Variants of a nanobody against a Mycoplasma thioredoxin family protein

The target was a thioredoxin family protein from Mycoplasma.

Target sequence: MLKVVKKDDKLDLSGPKNMVLFTATWCGMCSMFKPVVEEFVSKHDEVVVYSVDVDENRELAREYGVTSIPSYYIIENDKMVDSKVGFIPLPQLEKLVLG

Starting nanobody, numbered sequentially along the chain: EVQLVESGGGVVQPGGSLRLSCAASGFTFSRSNMYWYRQAAGIERELIASILVNGVTSYVDSVKGRFTISRDNSENTMYLQMNSLRAEDTGLYYCTALEIIDYPDGVRLDEYWGQGTLVTVSS

Structure prediction before any mutation:
Amino acid sequence: MLKVVKKDDKLDLSGPKNMVLFTATWCGMCSMFKPVVEEFVSKHDEVVVYSVDVDENRELAREYGVTSIPSYYIIENDKMVDSKVGFIPLPQLEKLVLG
Amino acid sequence: EVQLVESGGGVVQPGGSLRLSCAASGFTFSRSNMYWYRQAAGIERELIASILVNGVTSYVDSVKGRFTISRDNSENTMYLQMNSLRAEDTGLYYCTALEIIDYPDGVRLDEYWGQGTLVTVSS
Repeated sequence: MLKVVKKDDKLDLSGPKNMVLFTATWCGMCSMFKPVVEEFVSKHDEVVVYSVDVDENRELAREYGVTSIPSYYIIENDKMVDSKVGFIPLPQLEKLVLG
Repeated sequence: EVQLVESGGGVVQPGGSLRLSCAASGFTFSRSNMYWYRQAAGIERELIASILVNGVTSYVDSVKGRFTISRDNSENTMYLQMNSLRAEDTGLYYCTALEIIDYPDGVRLDEYWGQGTLVTVSS
């Protein structure tokens, strides 16, 4: 499931598989990554992806220490287990999150 | 050396106007998203206005219709026109920048902060 994070939303990361994805509308690589992420969530319905626009959610981006986009953080049961910066193709995203 | 220098703050009566300026140097201004934050005493900083590299602007509801953000890339300067000022607009106003640096596989974001300019709205 892909959820677009609104200002003032609190993220529920207590589930078994979550990804927090930081993007922006003006970021070309983020736009190219979007269909990869959409295909990923369509194939893996156990994963919740939170899409965070860095211009609309400056505080959350700062909290995660985001200095590059796209960047994404893998969180399981409220614990960060991995992270990555930059575009990757679907098989690599699957390995990062699931494997 | 990166610098963001705010100016234009001061003391003004309710209903008055001020125009803040933010002069930028040491980074590529035309490739940067620019923001105004404000901080009232005892409160966390609040993002109040933004102007992106593509010219798109956004405002927090409390200032919509009263404040106007603008930029002049030829002068490396951002502005905040503040009209119909209210007591609750009192605070320290910060200019910030997010410089956009392209990578082959993404974008790096470098954040810079000014020192702030004080706006006091009181009778």

However plausible, all structures and binding effects described here were computed, not measured.

Step 1. The changes p.Tyr35Asn + p.Leu109Asn weakened predicted binding relative to the starting nanobody, which remained the parent sequence. In CDR1, Tyr35 had hydrogen-bonded to target Asp55 and rested against target Arg58. In CDR3, Leu109 had contacted target Trp26 and Ile69 and paired its backbone with target Thr67. The variant could not be placed reliably, perhaps because short, polar asparagines could not cover the same surfaces.

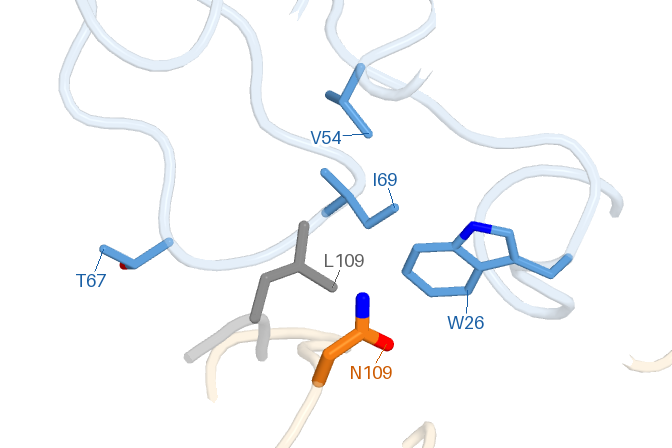
The p.Leu109Asn change near target Trp26, Val54, Thr67 and Ile69, with the old side chain gray, the new one orange and target residues blue. Only one of the repeated predictions is pictured each time, with dashes for its possible hydrogen bonds; the text goes by what most predictions agree on, which may be fewer bonds.

Step 2. Predicted binding was weaker with p.Asn33Tyr + p.Leu52Arg. The original residues had converged on target Asp55, Asn33 of CDR1 through a hydrogen bond and Leu52 of CDR2 through packing. Although arginine can pair with aspartate, no dependable complex emerged, suggesting that one or both larger side chains fitted poorly.

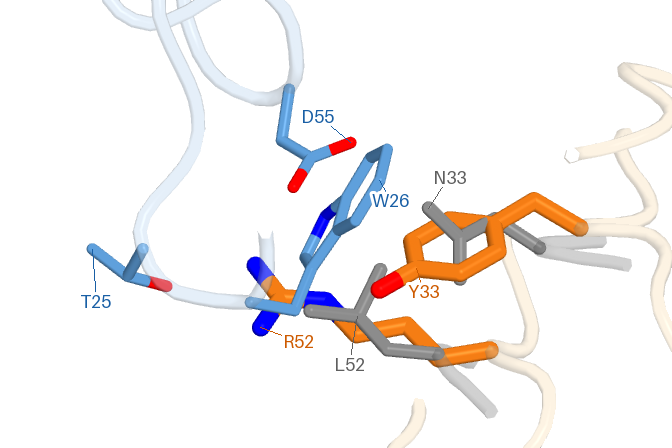
The p.Asn33Tyr + p.Leu52Arg changes with target Thr25, Trp26 and Asp55.

Step 3. With p.Val53Phe + p.Pro104Glu, predicted binding was stronger, and this variant became the parent sequence. Val53 in CDR2 had made no consistent contact, whereas Phe53 lay against target Trp26. Position 104 in CDR3 only grazed target Met29 before and after. The new aromatic contact was the likelier explanation, although this step did not separate the changes.

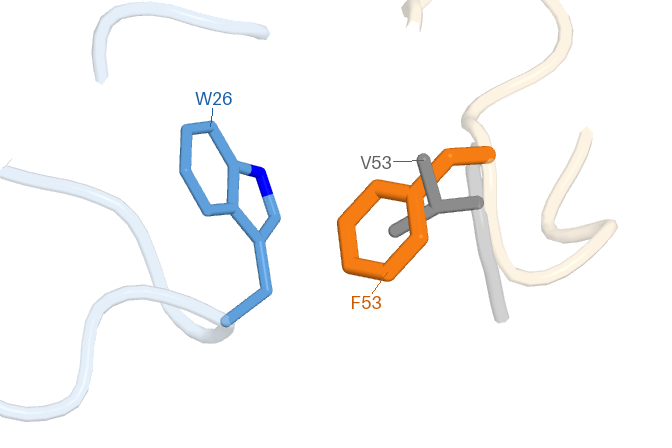
The p.Val53Phe change beside target Trp26.

Step 4. The CDR3 pair p.Asp105Phe + p.Arg108Pro made predicted binding much weaker. Asp105 had formed a backbone hydrogen bond with target Phe87, and Arg108 had lightly touched target Thr67 and Ser68. The variant had no credible bound arrangement. Proline might have distorted the loop, or phenylalanine might have crowded it.

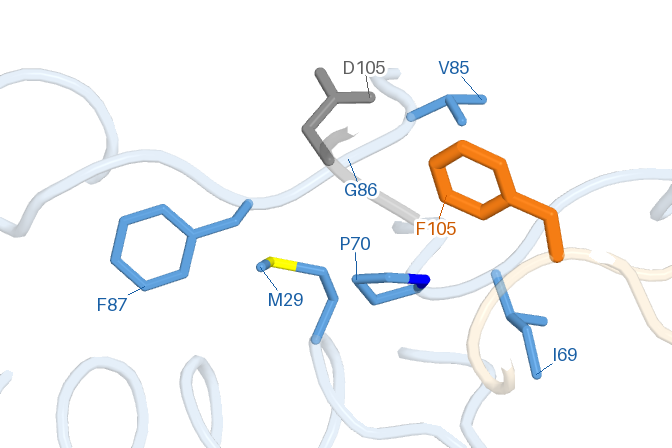
The p.Asp105Phe change, overlaid on the parent pose, with target Met29, Ile69, Pro70 and Val85 to Phe87.

Step 5. On its own, p.Asp105Leu strengthened predicted binding and was carried forward. Leu105 kept the backbone hydrogen bond to target Phe87 and added packing against target Gly86, although binder Leu109 lost contact with target Trp26. A nonpolar side chain probably lay more comfortably over the glycine than a carboxylate, which is costly to remove from water.

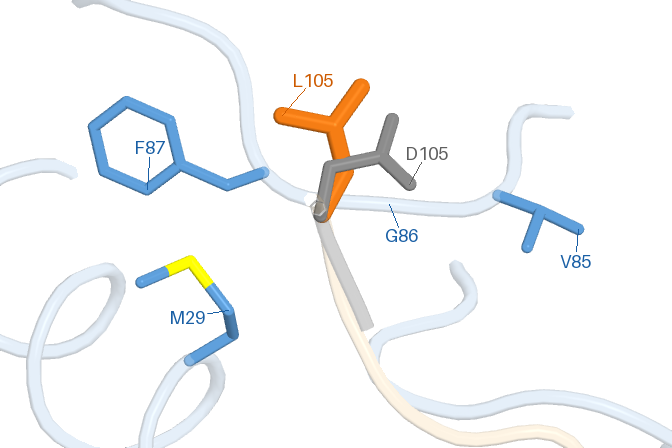
The p.Asp105Leu change with target Met29, Val85, Gly86 and Phe87.

Step 6. After p.Tyr103Gly + p.Glu104Val, predicted binding was about the same, and the parent sequence was kept. Gly103 gave up the tyrosine's faint contacts with target Ser68, Val85 and Gly86, while Val104 still brushed target Met29. Binder Leu109 regained target Trp26. Neither original CDR3 side chain appeared essential.

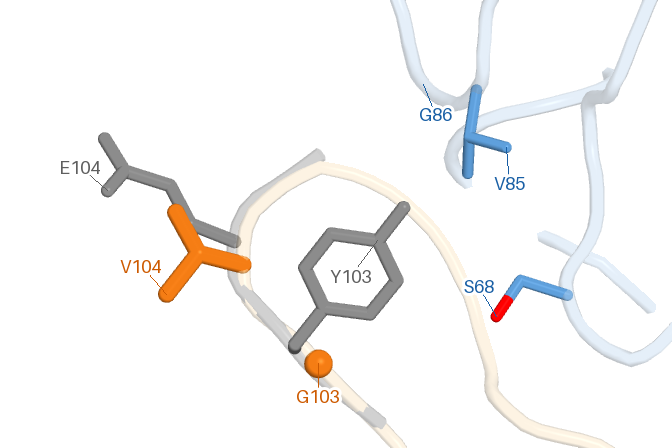
The p.Tyr103Gly + p.Glu104Val changes with target Ser68, Val85 and Gly86.

Step 7. The reversions p.Glu104Pro + p.Leu105Asp left predicted binding essentially unchanged and were not adopted. Asp105 held the backbone bond to target Phe87 but no longer covered target Gly86. Elsewhere, binder Leu109 recovered target Trp26, and framework Leu47 lost target Arg58. These contacts did not clearly explain why undoing step 5 cost so little. Because this variant differed from the start only by Phe53, it supported crediting that residue in step 3.

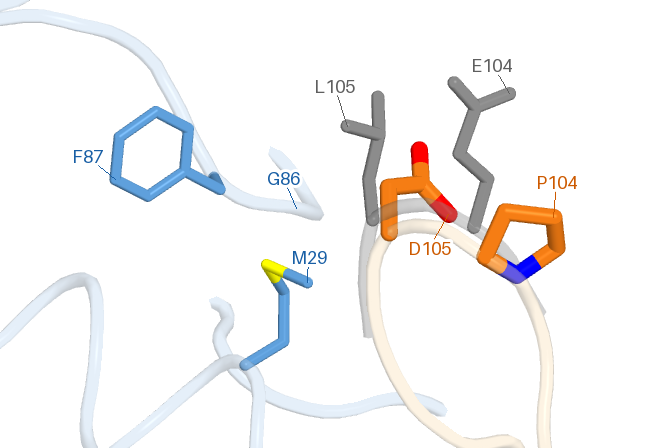
The p.Glu104Pro + p.Leu105Asp changes with target Met29, Gly86 and Phe87.

Step 8. Tested alone, p.Glu104Pro made no appreciable difference to predicted binding, so Glu104 stayed. Either residue only skimmed target Met29, as expected of a peripheral position. Binder Leu109 again gained target Trp26 while binder Leu47 lost target Arg58.

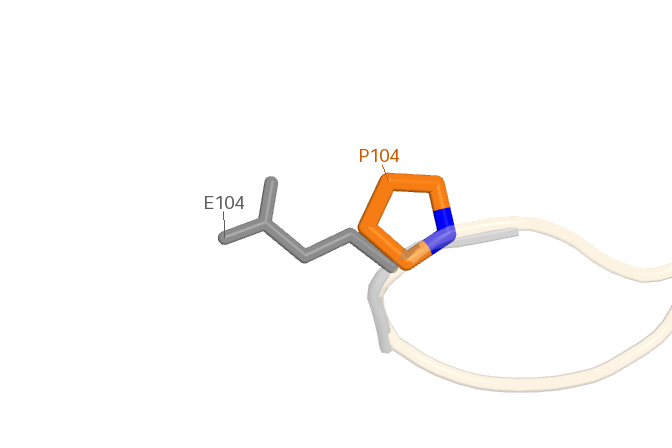
The p.Glu104Pro change, with no target residue near enough to be drawn.

Step 9. The single change p.Arg108Pro gave much weaker predicted binding. Arg108 had made only glancing contact with target Thr67 and Ser68, yet the variant could not be positioned with confidence. The flanking binder residues Val107 and Leu109 had paired their backbones with target Ile69 and Thr67, so proline's constrained ring probably disturbed this strand-like segment. This change alone could have accounted for step 4.

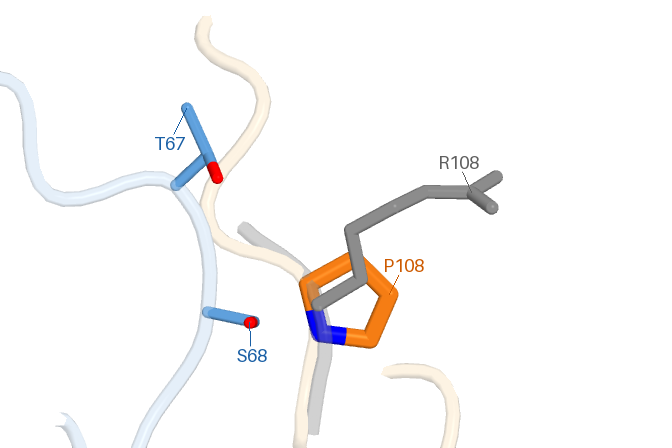
The p.Arg108Pro change beside target Thr67 and Ser68.

Step 10. Predicted binding became far weaker with p.Tyr35Phe + p.Leu109Val, and no reliable complex was obtained. Phenylalanine lacked the hydroxyl with which Tyr35 had presumably bonded to target Asp55. Valine, shorter and branched nearer the backbone, may not have reached target Ile69 as Leu109 had. Their separate contributions were unresolved.

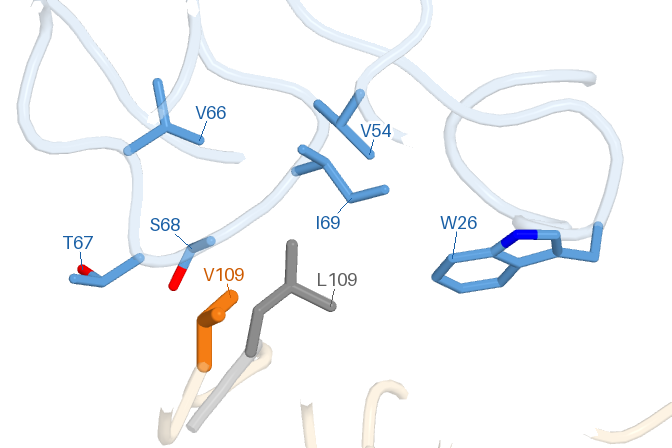
The p.Leu109Val change, overlaid on the parent pose, with target Trp26, Val54 and Val66 to Ile69.

Step 11. Combining p.Asn33Glu + p.Glu111Arg greatly weakened predicted binding. Asn33 had hydrogen-bonded to target Asp55, and Glu111 of CDR3 had formed salt bridges with the target's helical residues Arg58 and Arg62. The variant's placement was uncertain, but each change would have brought like charges together, making repulsion a reasonable explanation.

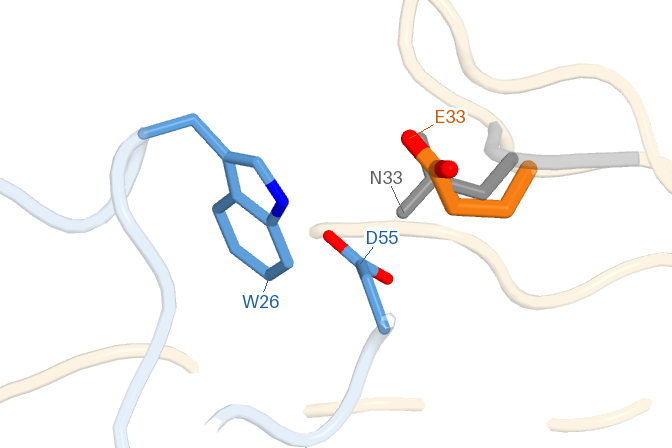
The p.Asn33Glu change with target Trp26 and Asp55.

Step 12. For p.Phe53Leu + p.Glu111Thr, predicted binding was much weaker. Leu53 still met target Trp26, but Thr111 lost the salt bridges and made no lasting contact. Framework Tyr37 switched its hydrogen bond from target Arg62 to Arg58, binder Leu98 lost target Arg58, binder Val107 moved from target Trp26 to Cys27, and binder Leu109 regained target Trp26. Loss of the negative charge was a likely cause, though loss of the aromatic ring may have contributed.

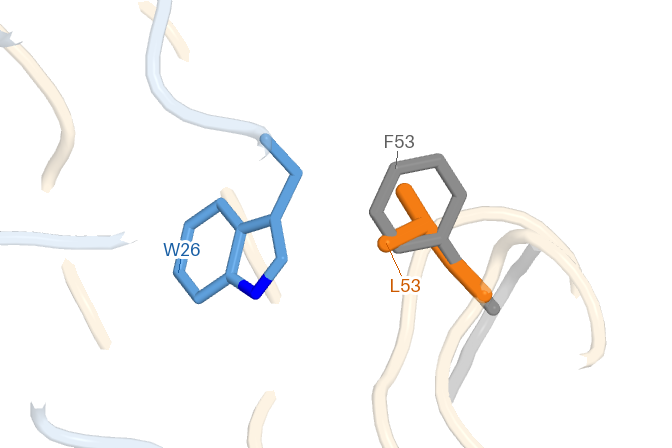
The p.Phe53Leu change beside target Trp26.

Step 13. Introducing p.Leu109Tyr left predicted binding far weaker. Tyr109 kept the backbone bond to target Thr67, lay against target Val66 and Thr67, and hydrogen-bonded to the Val66 backbone, but it gave up packing with target Ile69. Binder Val107 gained target Cys27, and binder Leu47 lost target Arg58. The added contacts apparently did not repay the lost hydrophobic fit, or the possible cost of burying a hydroxyl.

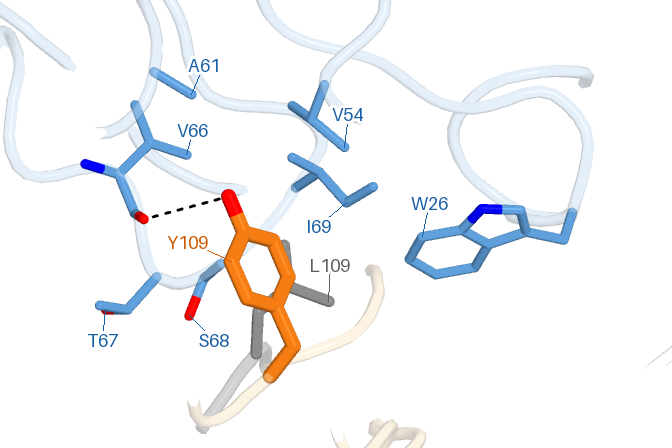
The p.Leu109Tyr change with target Trp26, Val54, Ala61 and Val66 to Ile69.

Step 14. With p.Tyr103Pro, predicted binding weakened sharply. The light contacts with target Ser68, Val85 and Gly86 disappeared, and binder Leu105 lost its packing against target Gly86 and its backbone bond to target Phe87. Since glycine had been tolerated here in step 6, the cause was probably proline's restriction of the loop more than removal of the tyrosine.

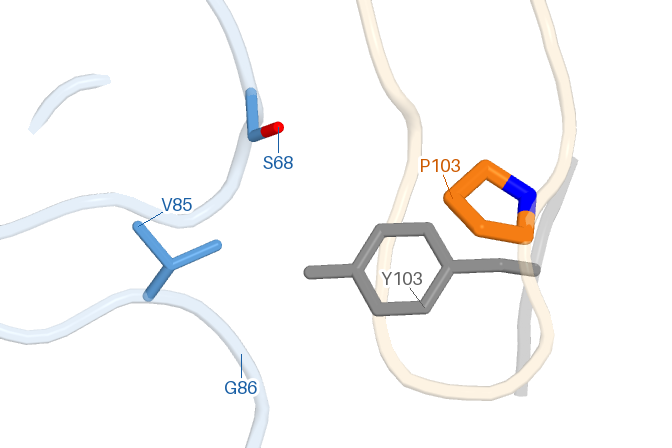
The p.Tyr103Pro change with target Ser68, Val85 and Gly86.

Step 15. The pair p.Gly106Leu + p.Glu111Gly produced much weaker predicted binding, without a well-defined complex. Gly106 in CDR3 had sat close to target Met29, Ile69 and Pro70, where leucine may have lacked room. Gly111 could not form salt bridges with target Arg58 and Arg62. Either change might have been responsible.

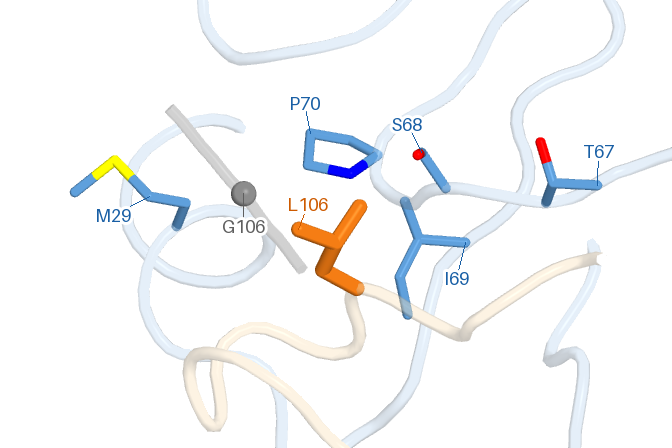
The p.Gly106Leu change, overlaid on the parent pose, with target Met29 and Thr67 to Pro70.

Step 16. The pair p.Tyr103Leu + p.Leu109Trp gave stronger predicted binding and entered the parent sequence. Leu103 only brushed target Ser68. Trp109 preserved the backbone bond to target Thr67 and spread across target Val66, Thr67, Ser68 and Ile69. Nearby, binder Leu105 gained packing with target Phe87, while target Ser68 gained a hydrogen bond with the binder's Val107 backbone and packing with binder Arg108. Binder Asn33 lost its bond to target Asp55, and binder Leu98 and Glu111 disengaged from target Arg58. Unlike tyrosine, tryptophan extended the contact surface while retaining target Ile69, which plausibly helped, although neither change was tested alone.

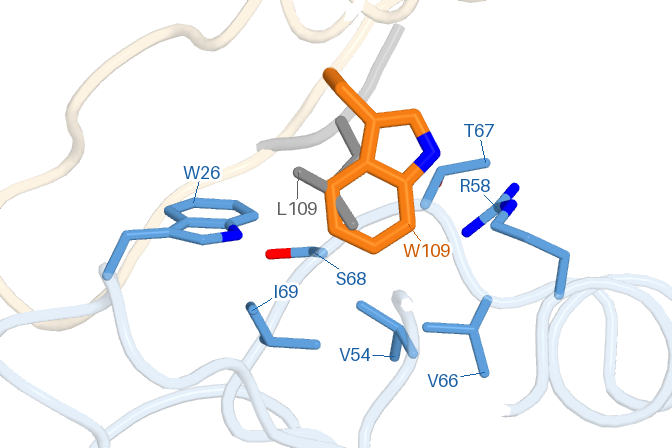
The p.Leu109Trp change with target Trp26, Val54, Arg58 and Val66 to Ile69.

Step 17. In this background, p.Glu104Pro left predicted binding about level and was not retained. Position 104 remained at the fringe of target Met29. The hydrogen bond between binder Asn33 and target Asp55 returned without evident benefit.

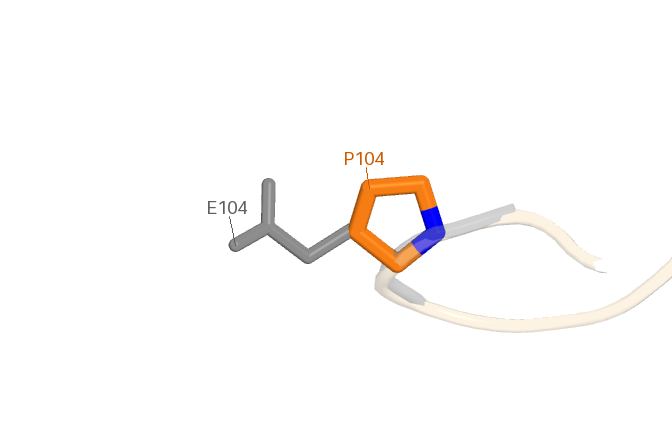
The p.Glu104Pro change, with no target residue within drawing distance.

Step 18. Predicted binding was far weaker after p.Leu105Trp + p.Trp109Ser, and the variant found no convincing position on the target. Serine was too small to reproduce the contacts of Trp109 along target Val66 to Ile69, while Trp105 may have been too bulky beside target Gly86 and Phe87. These effects were not separated.

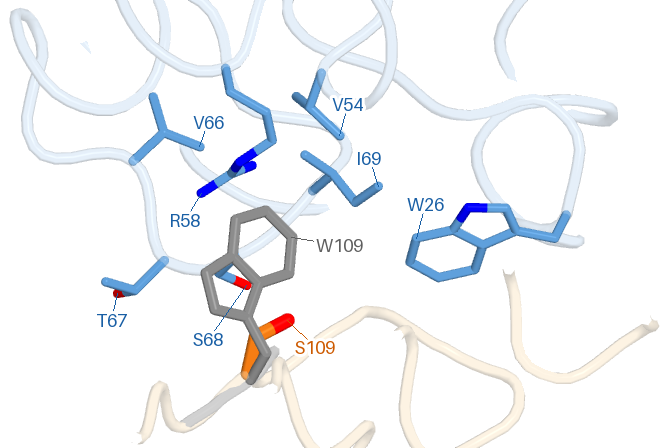
The p.Trp109Ser change, overlaid on the parent pose, with target Trp26, Val54, Arg58 and Val66 to Ile69.

The best design was that of step 16, carrying p.Val53Phe + p.Tyr103Leu + p.Pro104Glu + p.Asp105Leu + p.Leu109Trp. Its predicted binding was much stronger than that of the starting nanobody, and its interface was modelled with moderate confidence.

Final sequence: EVQLVESGGGVVQPGGSLRLSCAASGFTFSRSNMYWYRQAAGIERELIASILFNGVTSYVDSVKGRFTISRDNSENTMYLQMNSLRAEDTGLYYCTALEIIDLELGVRWDEYWGQGTLVTVSS

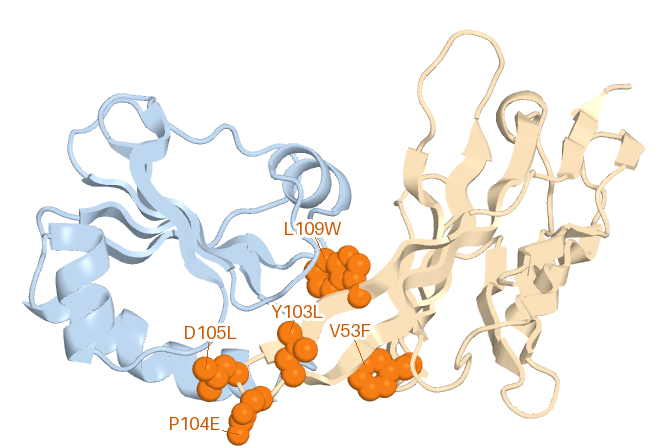
The whole final complex, with the target pale blue, the binder pale orange and side chains differing from the start as orange spheres.

Overall, the predictions favored a CDR3 whose backbone at positions 105, 107 and 109 paired with target loop residues Phe87, Ile69 and Thr67, respectively. Hydrophobic side chains suited these positions: leucine at 105, although its advantage over aspartate was inconsistent, valine at 107, and at 109 a residue that reached target Ile69, with tryptophan alongside Leu103 faring best. Target Trp26 was best served by aromatic Phe53 together with binder Ile100 and Val107. On the polar side, the favored design kept acidic Glu111 and hydrogen-bonding Tyr37 at target Arg62, Tyr35 and Leu47 against target Arg58, and Leu52 against target Asp55. Binder position 104 tolerated varied side chains. The predictions disfavored proline at 103 or 108 and tyrosine at 109. On the evidence of paired changes only, they also disfavored small residues at 109, bulk at 106, loss of the acid at 111, and the replacements tried at 33, 35 and 52.